# Fitting a helical minibinder to a Sphingobacterium lipid-binding hydrolase

This site on a Sphingobacterium lipid-binding hydrolase poses a problem of mixed chemistry. Its strands and loops set nonpolar side chains beside charged ones, so a binder must cover greasy surface without stranding polar groups away from water. All structures and binding outcomes here are computed, not measured.

Target sequence: MAVGFYSCKKDEVGGTATRDTAGEWYVIADAVKADGSLVTKDVRKLGHFKIGTYNTVQNTSDKMWVDDYNNFWKFKGKVDLDLANMSFSGKNIQNASTRGDAKITFDITNGKVLKGVGRYPNGTVADSIVFEVKFSNDNPVGYDHYRISGVRYSGLEDND

Starting 64-residue minibinder: MTDPERFEALLRPFSNEDLEAAAIIAKVEIDRFEAKPKKSNSTKRLIEMHKAMVAIVEAILAQR

Backbone model:
């Protein structure tokens, strides 16, 4: 049985919520104030970059990896997953990235996967992801933390 | 169904938290597309679609 078939919110049968929250995403990082208001869009002028979300075979419906593929802050860590709401978060997450600083921790807040909210450049429907992240080794001036947002990377991408 | 009708059908069952997240995402995309110095017809259409999504989110929240 595939791991991604845990129950969904409505019927508690082996639903697809983990499958729905797992994948690869094409995202932008923005700097925000503590209240979420925008300070700087597209920090460091990185443009879009790929990140991943994964579950493990042994993971219940309550855990998921978030991994920036070393494209932003070189972070990877496990978050708490709420399958029914497709939301995720974690506090004092130990960085597990082998290419990043293993001594840092980070907080992920307000993580959501939203089905069908996004659009690819060709107009077709995409799932979207958004979360906020704050790093223990950041030294922010004029902002508080970052918001990461974008659309599912599906192989149909004419993303620009 | 038209794109605004599709957006309303999609968004209507969302919680208030999810509606707010959808609006944030749409506003980020609008800002990104509007910052391009030249805009293709597909980019212009995407801007319009995301603005419609924001308007529909706001209309739903106002009814609650």
């Amino acid at each position: 049985m595939a791991v991604g078939f845990y129950s969904c919110k409505k019927d508690e049968v082996g639903g697809t919520a983990t499958r729905d929250t797992a994948g690869e995403w094409y995202v932008i990082a923005d700097a925000v104030k503590a209240d979420g208001s925008l300070v700087t869009k597209d920090v460091r002028k990185l443009g879009h970059f790929k990140i991943g979300t994964y579950n493990t075979v042994q993971n219940t419906s309550d855990k998921m990896w978030v991994d920036d593929y070393n494209n932003f802050w070189k972070f990877k860590g496990k978050v708490d997953l709420d399958l029914a709401n497709m939301s995720f978060s974690g506090k004092n997450i130990q960085n597990a990235s082998t290419r990043g600083d293993a001594k840092i921790t980070f907080d992920i807040t307000n993580g959501k996967v939203l089905k069908g909210v996004g659009r690819y450049p060709n107009g077709t429907v995409a799932d979207s992801i958004v979360f906020e992240v704050k790093f223990s080794n950041d030294n922010p001036v004029g902002y508080d933390h970052y918001r990461i947002s974008g659309v599912r990377y599906s192989g149909l991408e004419d993303n620009d | 169904m038209t794109d605004p009708e599709r957006f309303e059908a999609l968004l209507r069952p969302f919680s208030n938290e999810d509606l707010e997240a959808a609006a944030i995402i749409a506003k980020v995309e609008i800002d990104r597309f509007e910052a391009k110095p030249k805009k293709s017809n597909s980019t212009k259409r995407l801007i319009e679609m995301h603005k419609a999504m924001v308007a529909i989110v706001e209309a739903i929240l106002a009814q609650r």

Each design modifies the best so far, called the working design. Residues belong to the binder unless marked as the target's.

## I60V

Does I60V favour or disfavour binding?

Result: It strongly disfavours predicted binding. I60, in helix 3, has no consistent target contact, yet the variant cannot be placed reliably. Contacts do not explain this.

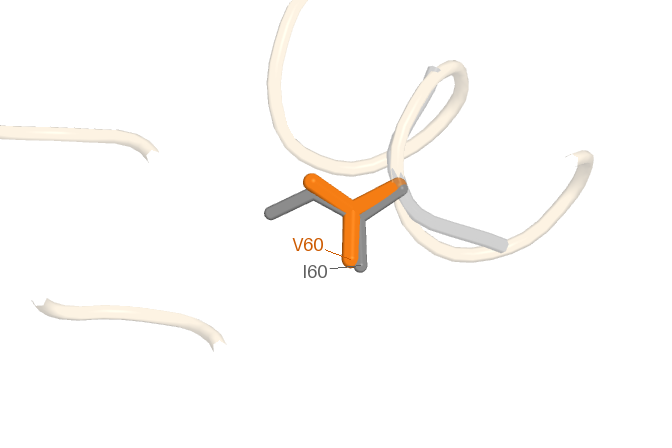
I60V overlaid on the earlier pose, old side chain gray and new orange, with no target residue (otherwise blue) near enough to draw. Each close-up shows one of several predicted models, with close polar atoms joined by dashes; a bond that most other predictions lack is treated as absent in the text.

## S42Y

Does S42Y damage the interface?

Result: Yes, predicted binding suffers. S42, in helix 3, grazes target P121, and tyrosine leaves the docking uncertain. Its ring may be too bulky here.

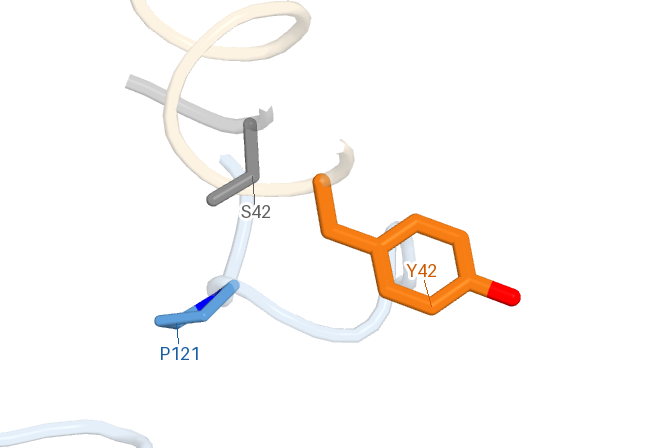
S42Y beside target P121.

## D18W

What would you anticipate from D18W?

Result: A large predicted decline, with no dependable binding mode. D18, in helix 2, forms a salt bridge with target K112 and rests against target L114. Tryptophan cannot supply that charge pairing.

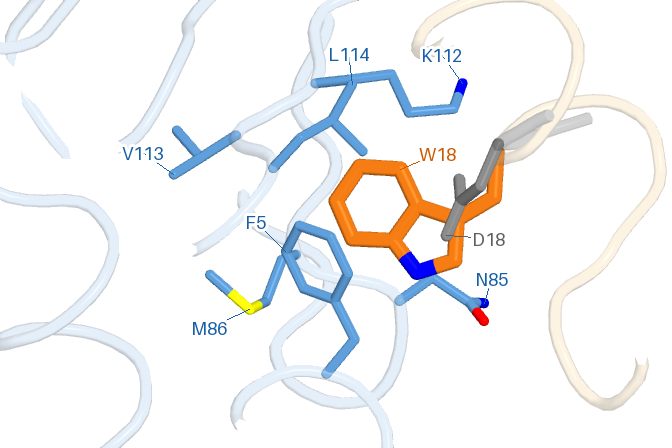
D18W near target K112, V113 and L114.

## D18I/I25N

Comment on whether D18I/I25N favours binding.

Result: It strongly disfavours modelled binding, and placement becomes uncertain. Position 18 loses its charge, while a polar amide replaces the helix 2 isoleucine covering target L114, S128 and V130. Either could be responsible.

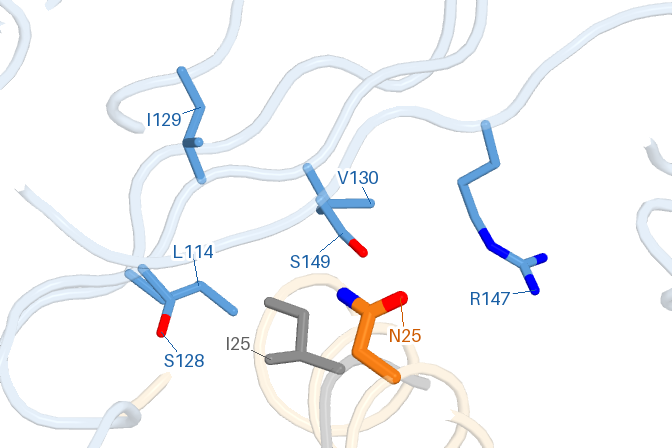
I25N overlaid on the earlier pose, near target L114, S128 and V130.

## D31P

Can you tell whether D31P harms the interface?

Result: Yes, binding is predicted to suffer greatly, with no reliable docking. D31 only brushes target L38 and K41, so the likelier cause is proline disrupting the backbone hydrogen bonds of helix 2.

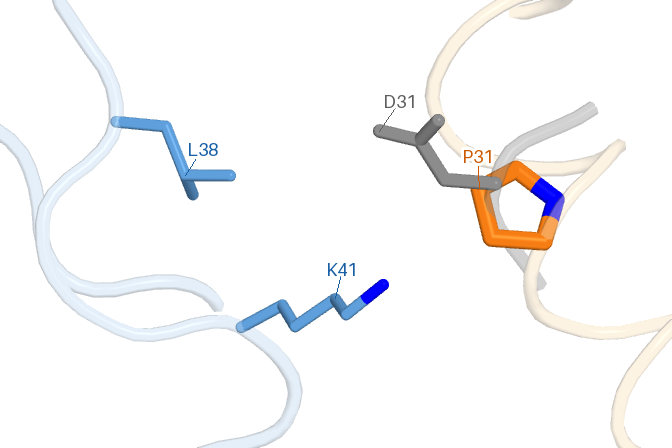
D31P near target L38 and K41.

## D18L/R32K

What would you expect from D18L/R32K?

Result: A steep predicted decline, without a trustworthy pose. Leucine cannot pair with target K112, and lysine replaces the helix 2 arginine lying against target H48. The lost acid is a plausible cause, though not isolated here.

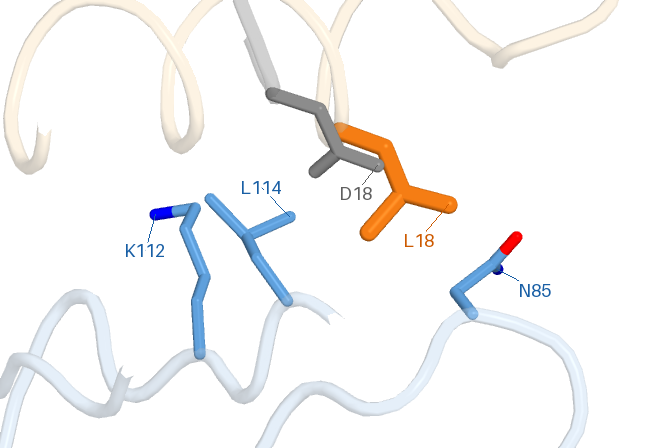
D18L near target N85, K112 and L114.

## R32W

Does R32W favour or disfavour binding?

Result: It strongly favours predicted binding and joins the working design. Where arginine meets only target H48, tryptophan covers target I28, G47 and H48, suggesting that a broad ring suits this patch. D31 also reaches target K41, while L46 and H50 ease off target R119.

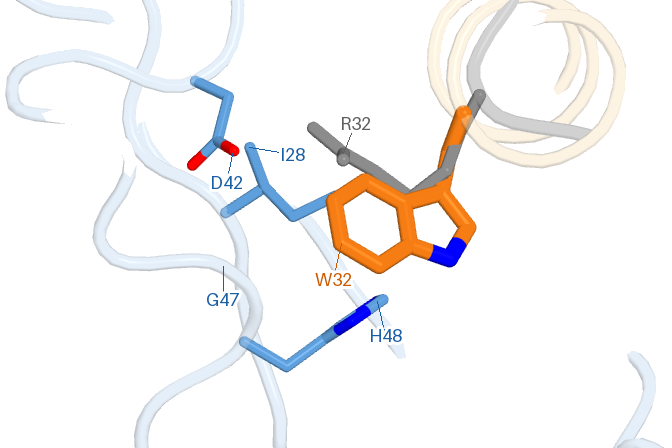
R32W with target I28, D42, G47 and H48.

## A21M/W32Q

Does A21M/W32Q damage the interface?

Result: Yes, modelled binding suffers. In helix 2, methionine leans on target K112 and V130, which alanine only skims. Glutamine meets target I28, D42 and H48 but loses target G47. Removing the ring may outweigh the added contacts, although either edit could be costly.

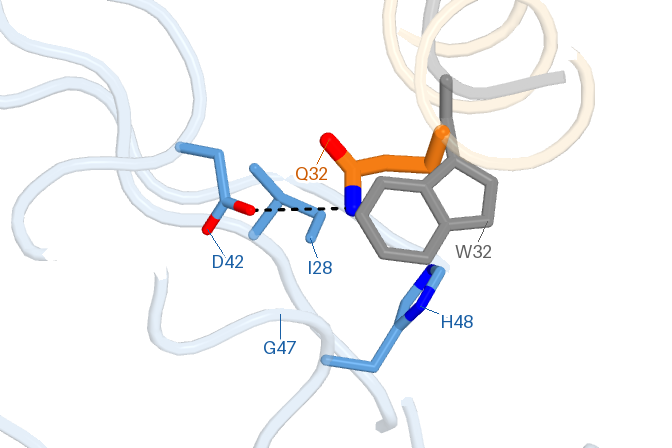
W32Q with target I28, D42, G47 and H48.

## L10T

If you try L10T, what happens to binding?

Result: Essentially no predicted change. This helix 1 position trades target V117 for neighbouring G116, and L46 gains target R119 and Y120, perhaps compensating. The working design keeps leucine.

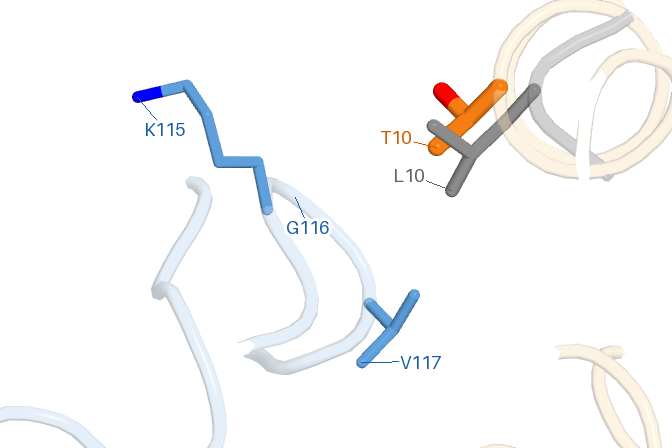
L10T beside target K115, G116 and V117.

## A21V/M53Y

Is A21V/M53Y favourable or unfavourable for binding?

Result: Highly unfavourable, by prediction. Valine gains packing against target L114 and V130. In helix 3, tyrosine keeps methionine's contact with target V117, hydrogen-bonds to its backbone and reaches target R119. L10 loses target V117, but the contacts do not readily explain so large a drop.

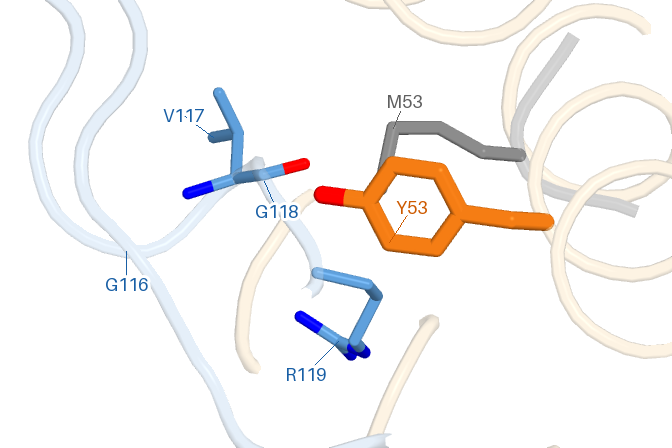
M53Y with target G116, V117, G118 and R119.

## H50Y

Does H50Y harm the interface?

Result: No, it benefits predicted binding and enters the working design. Histidine, in helix 3, scarcely reaches target R119. Tyrosine lies against target G118 and R119 and hydrogen-bonds to the latter's backbone, plausibly anchoring the helix. Elsewhere, E29 gains a hydrogen bond to target H48, and D31 a salt bridge with target K41.

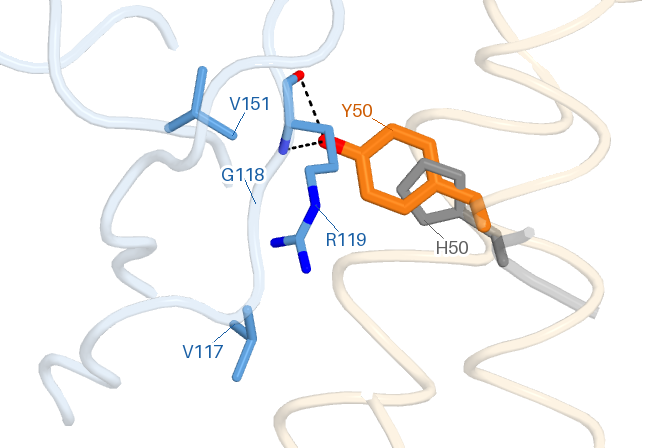
H50Y with target V117, G118, R119 and V151.

## W32Y/F33Y

What would you anticipate from W32Y/F33Y?

Result: Essentially unchanged predicted binding, so neither edit is kept. Y32 retains target I28, G47 and H48, losing only the contact W32 now makes with target D160. Its neighbour Y33 also meets target H48. A smaller ring apparently suffices at 32.

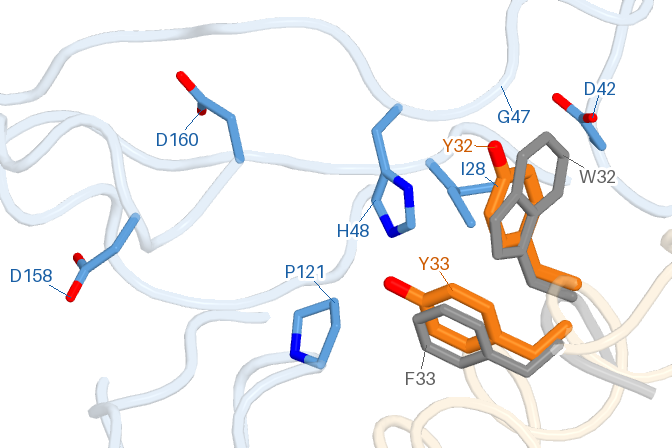
W32Y/F33Y near target I28, G47, H48 and D160.

## F33Y

Comment on whether F33Y alone favours or disfavours binding.

Result: It is predicted to do neither, and is set aside. The ring exchanges a glancing contact with target D158 for one with target P121, and the added hydroxyl finds no steady target partner.

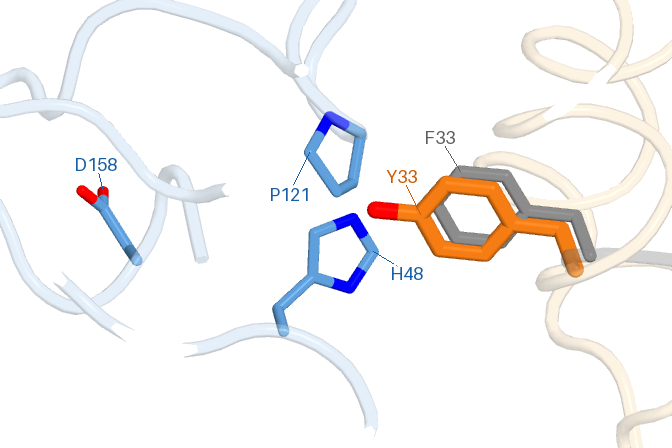
F33Y near target H48, P121 and D158.

## W32R/S42R

Does W32R/S42R damage the interface?

Result: Yes, computed binding suffers. R32 keeps target H48 and pairs with target D158, but gives up target I28, G47 and D160. R42 meets target N122. The salt bridge probably cannot replace the ring's packing, though R42 may contribute.

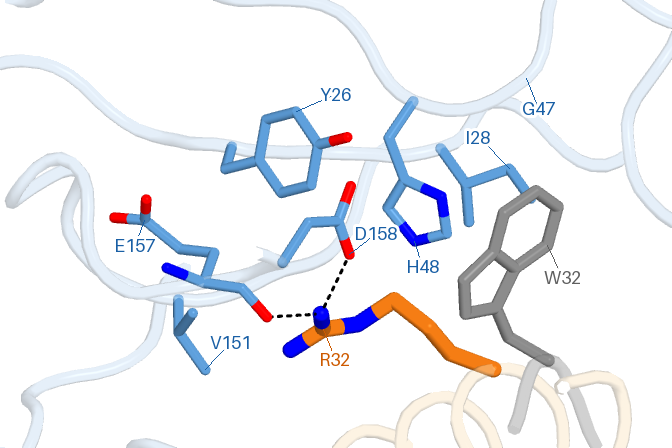
W32R near target I28, G47, H48 and D158.

## E17K/K36M

What would you expect from E17K/K36M?

Result: About the same predicted binding, and neither edit is kept. K17, in helix 2, turns a faint contact with target N110 into a hydrogen bond, while loop position 36 loses its salt bridge with target D158. These effects may cancel, or both be small.

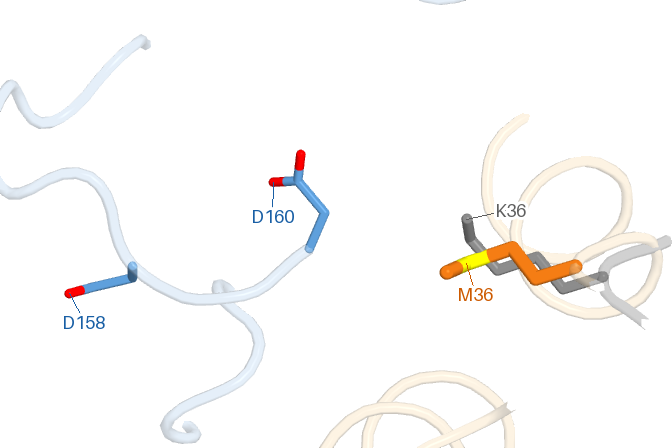
K36M near target D158 and D160.

## W32H/M49Q

Does W32H/M49Q favour or disfavour binding?

Result: Neither, as modelled, so the working design stands. Histidine keeps a ring against target I28 and H48 and hydrogen-bonds to target H48 and D160. In helix 3, glutamine rests on target R119 as methionine does.

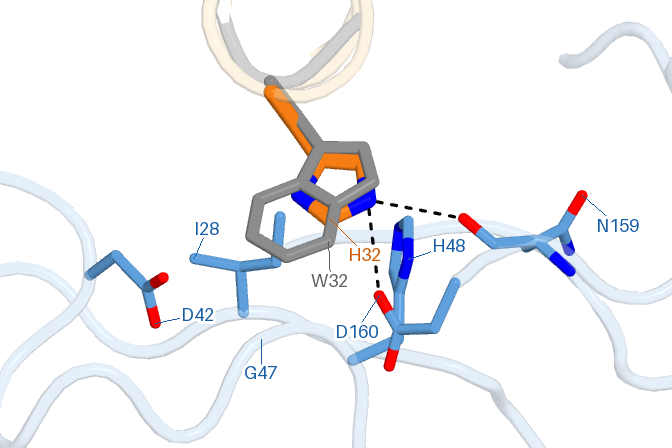
W32H near target I28, H48 and D160.

## I25E/S42F

Can you tell whether I25E/S42F harms the interface?

Result: Yes, predicted binding suffers severely, with no convincing placement. Glutamate puts a charge where isoleucine covers target S128 and V130, and phenylalanine brings a bulky ring near target P121. Both may be costly.

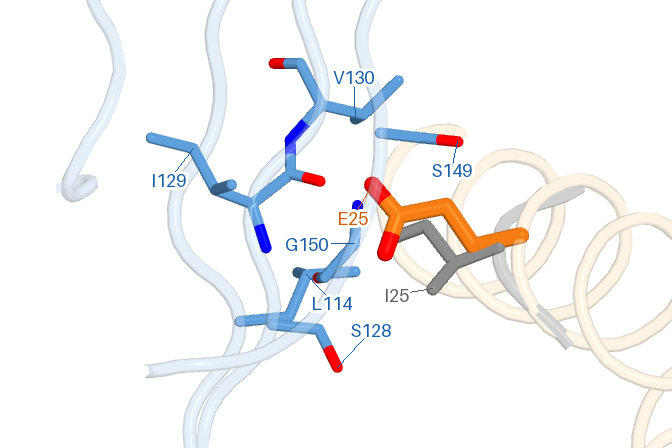
I25E overlaid on the earlier pose, near target L114, S128 and V130.

## S42V

If you try S42V, what happens to binding?

Result: Essentially no predicted change, so serine stays. Valine makes fuller contact with target P121 and seems compact enough to be tolerated where tyrosine is not.

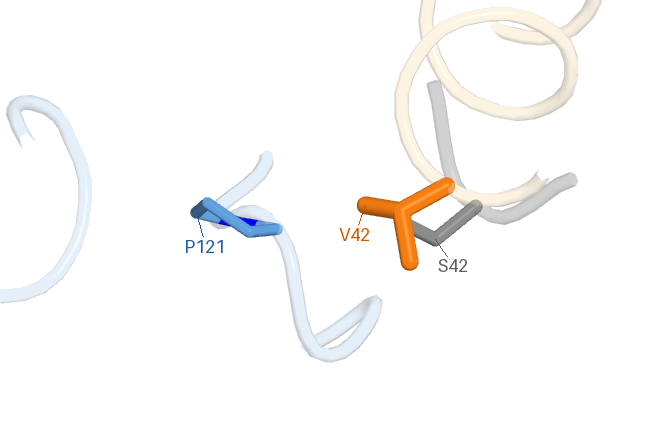
S42V beside target P121.

## L11V/F33Y

Comment on whether L11V/F33Y favours binding.

Result: It favours predicted binding, and both edits enter the working design. V11, in helix 1, only grazes target V117, as leucine does, and Y33 brushes target P121. Elsewhere, D3 gains a salt bridge with target R119, F7 shifts from target R119 to V117, L10 meets target G116, and M53 leaves target V117. Since F33Y alone is neutral, L11V appears to matter, by itself or with Y33, perhaps by resettling helix 1.

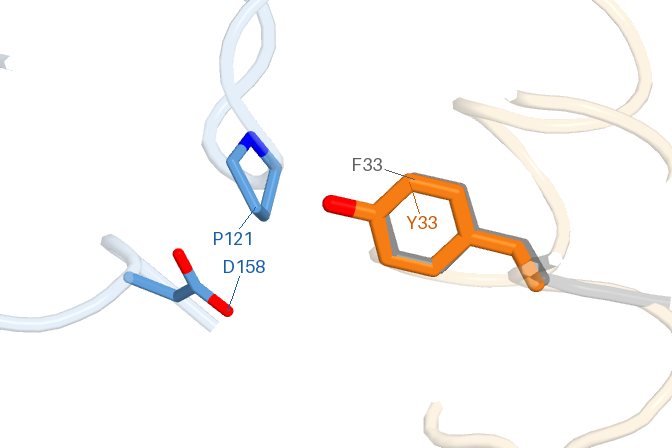
F33Y near target P121 and D158.

## L11V/R32W/F33Y/H50Y

The best design overall carries these four edits and is predicted to bind far better than the start.

Final sequence: MTDPERFEALVRPFSNEDLEAAAIIAKVEIDWYEAKPKKSNSTKRLIEMYKAMVAIVEAILAQR

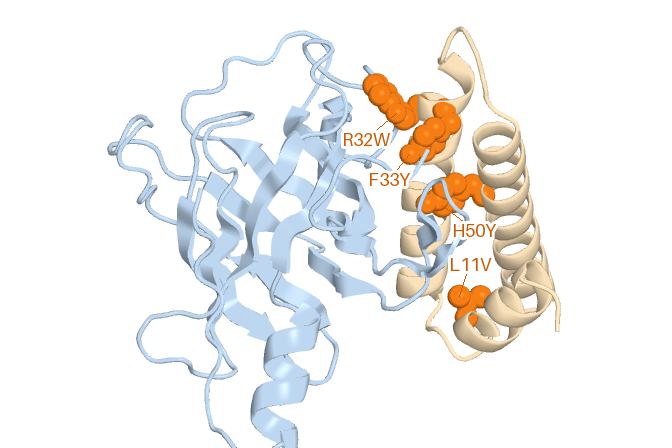
The final complex, with the target pale blue, the binder pale orange and side chains that differ from the start as orange spheres.

## What this target wants

The predictions favour an aromatic ring at binder position 32, over target I28, G47 and H48. Tryptophan gives a large gain, and designs with tyrosine or histidine keep pace. They also favour tyrosine at 50, against target G118 and R119, and an acid at 18, facing target K112. Nonpolar I25, over target S128 and V130, appears worth keeping, although the evidence comes from paired edits. Valine at 11, alongside Y33, seems to help indirectly.

The predictions argue against proline at 31 in helix 2, shortening I60 to valine and combining A21V with M53Y. Less certainly, they discourage large side chains at 42 and polar ones at 25. Extra contacts alone do not ensure better predicted binding.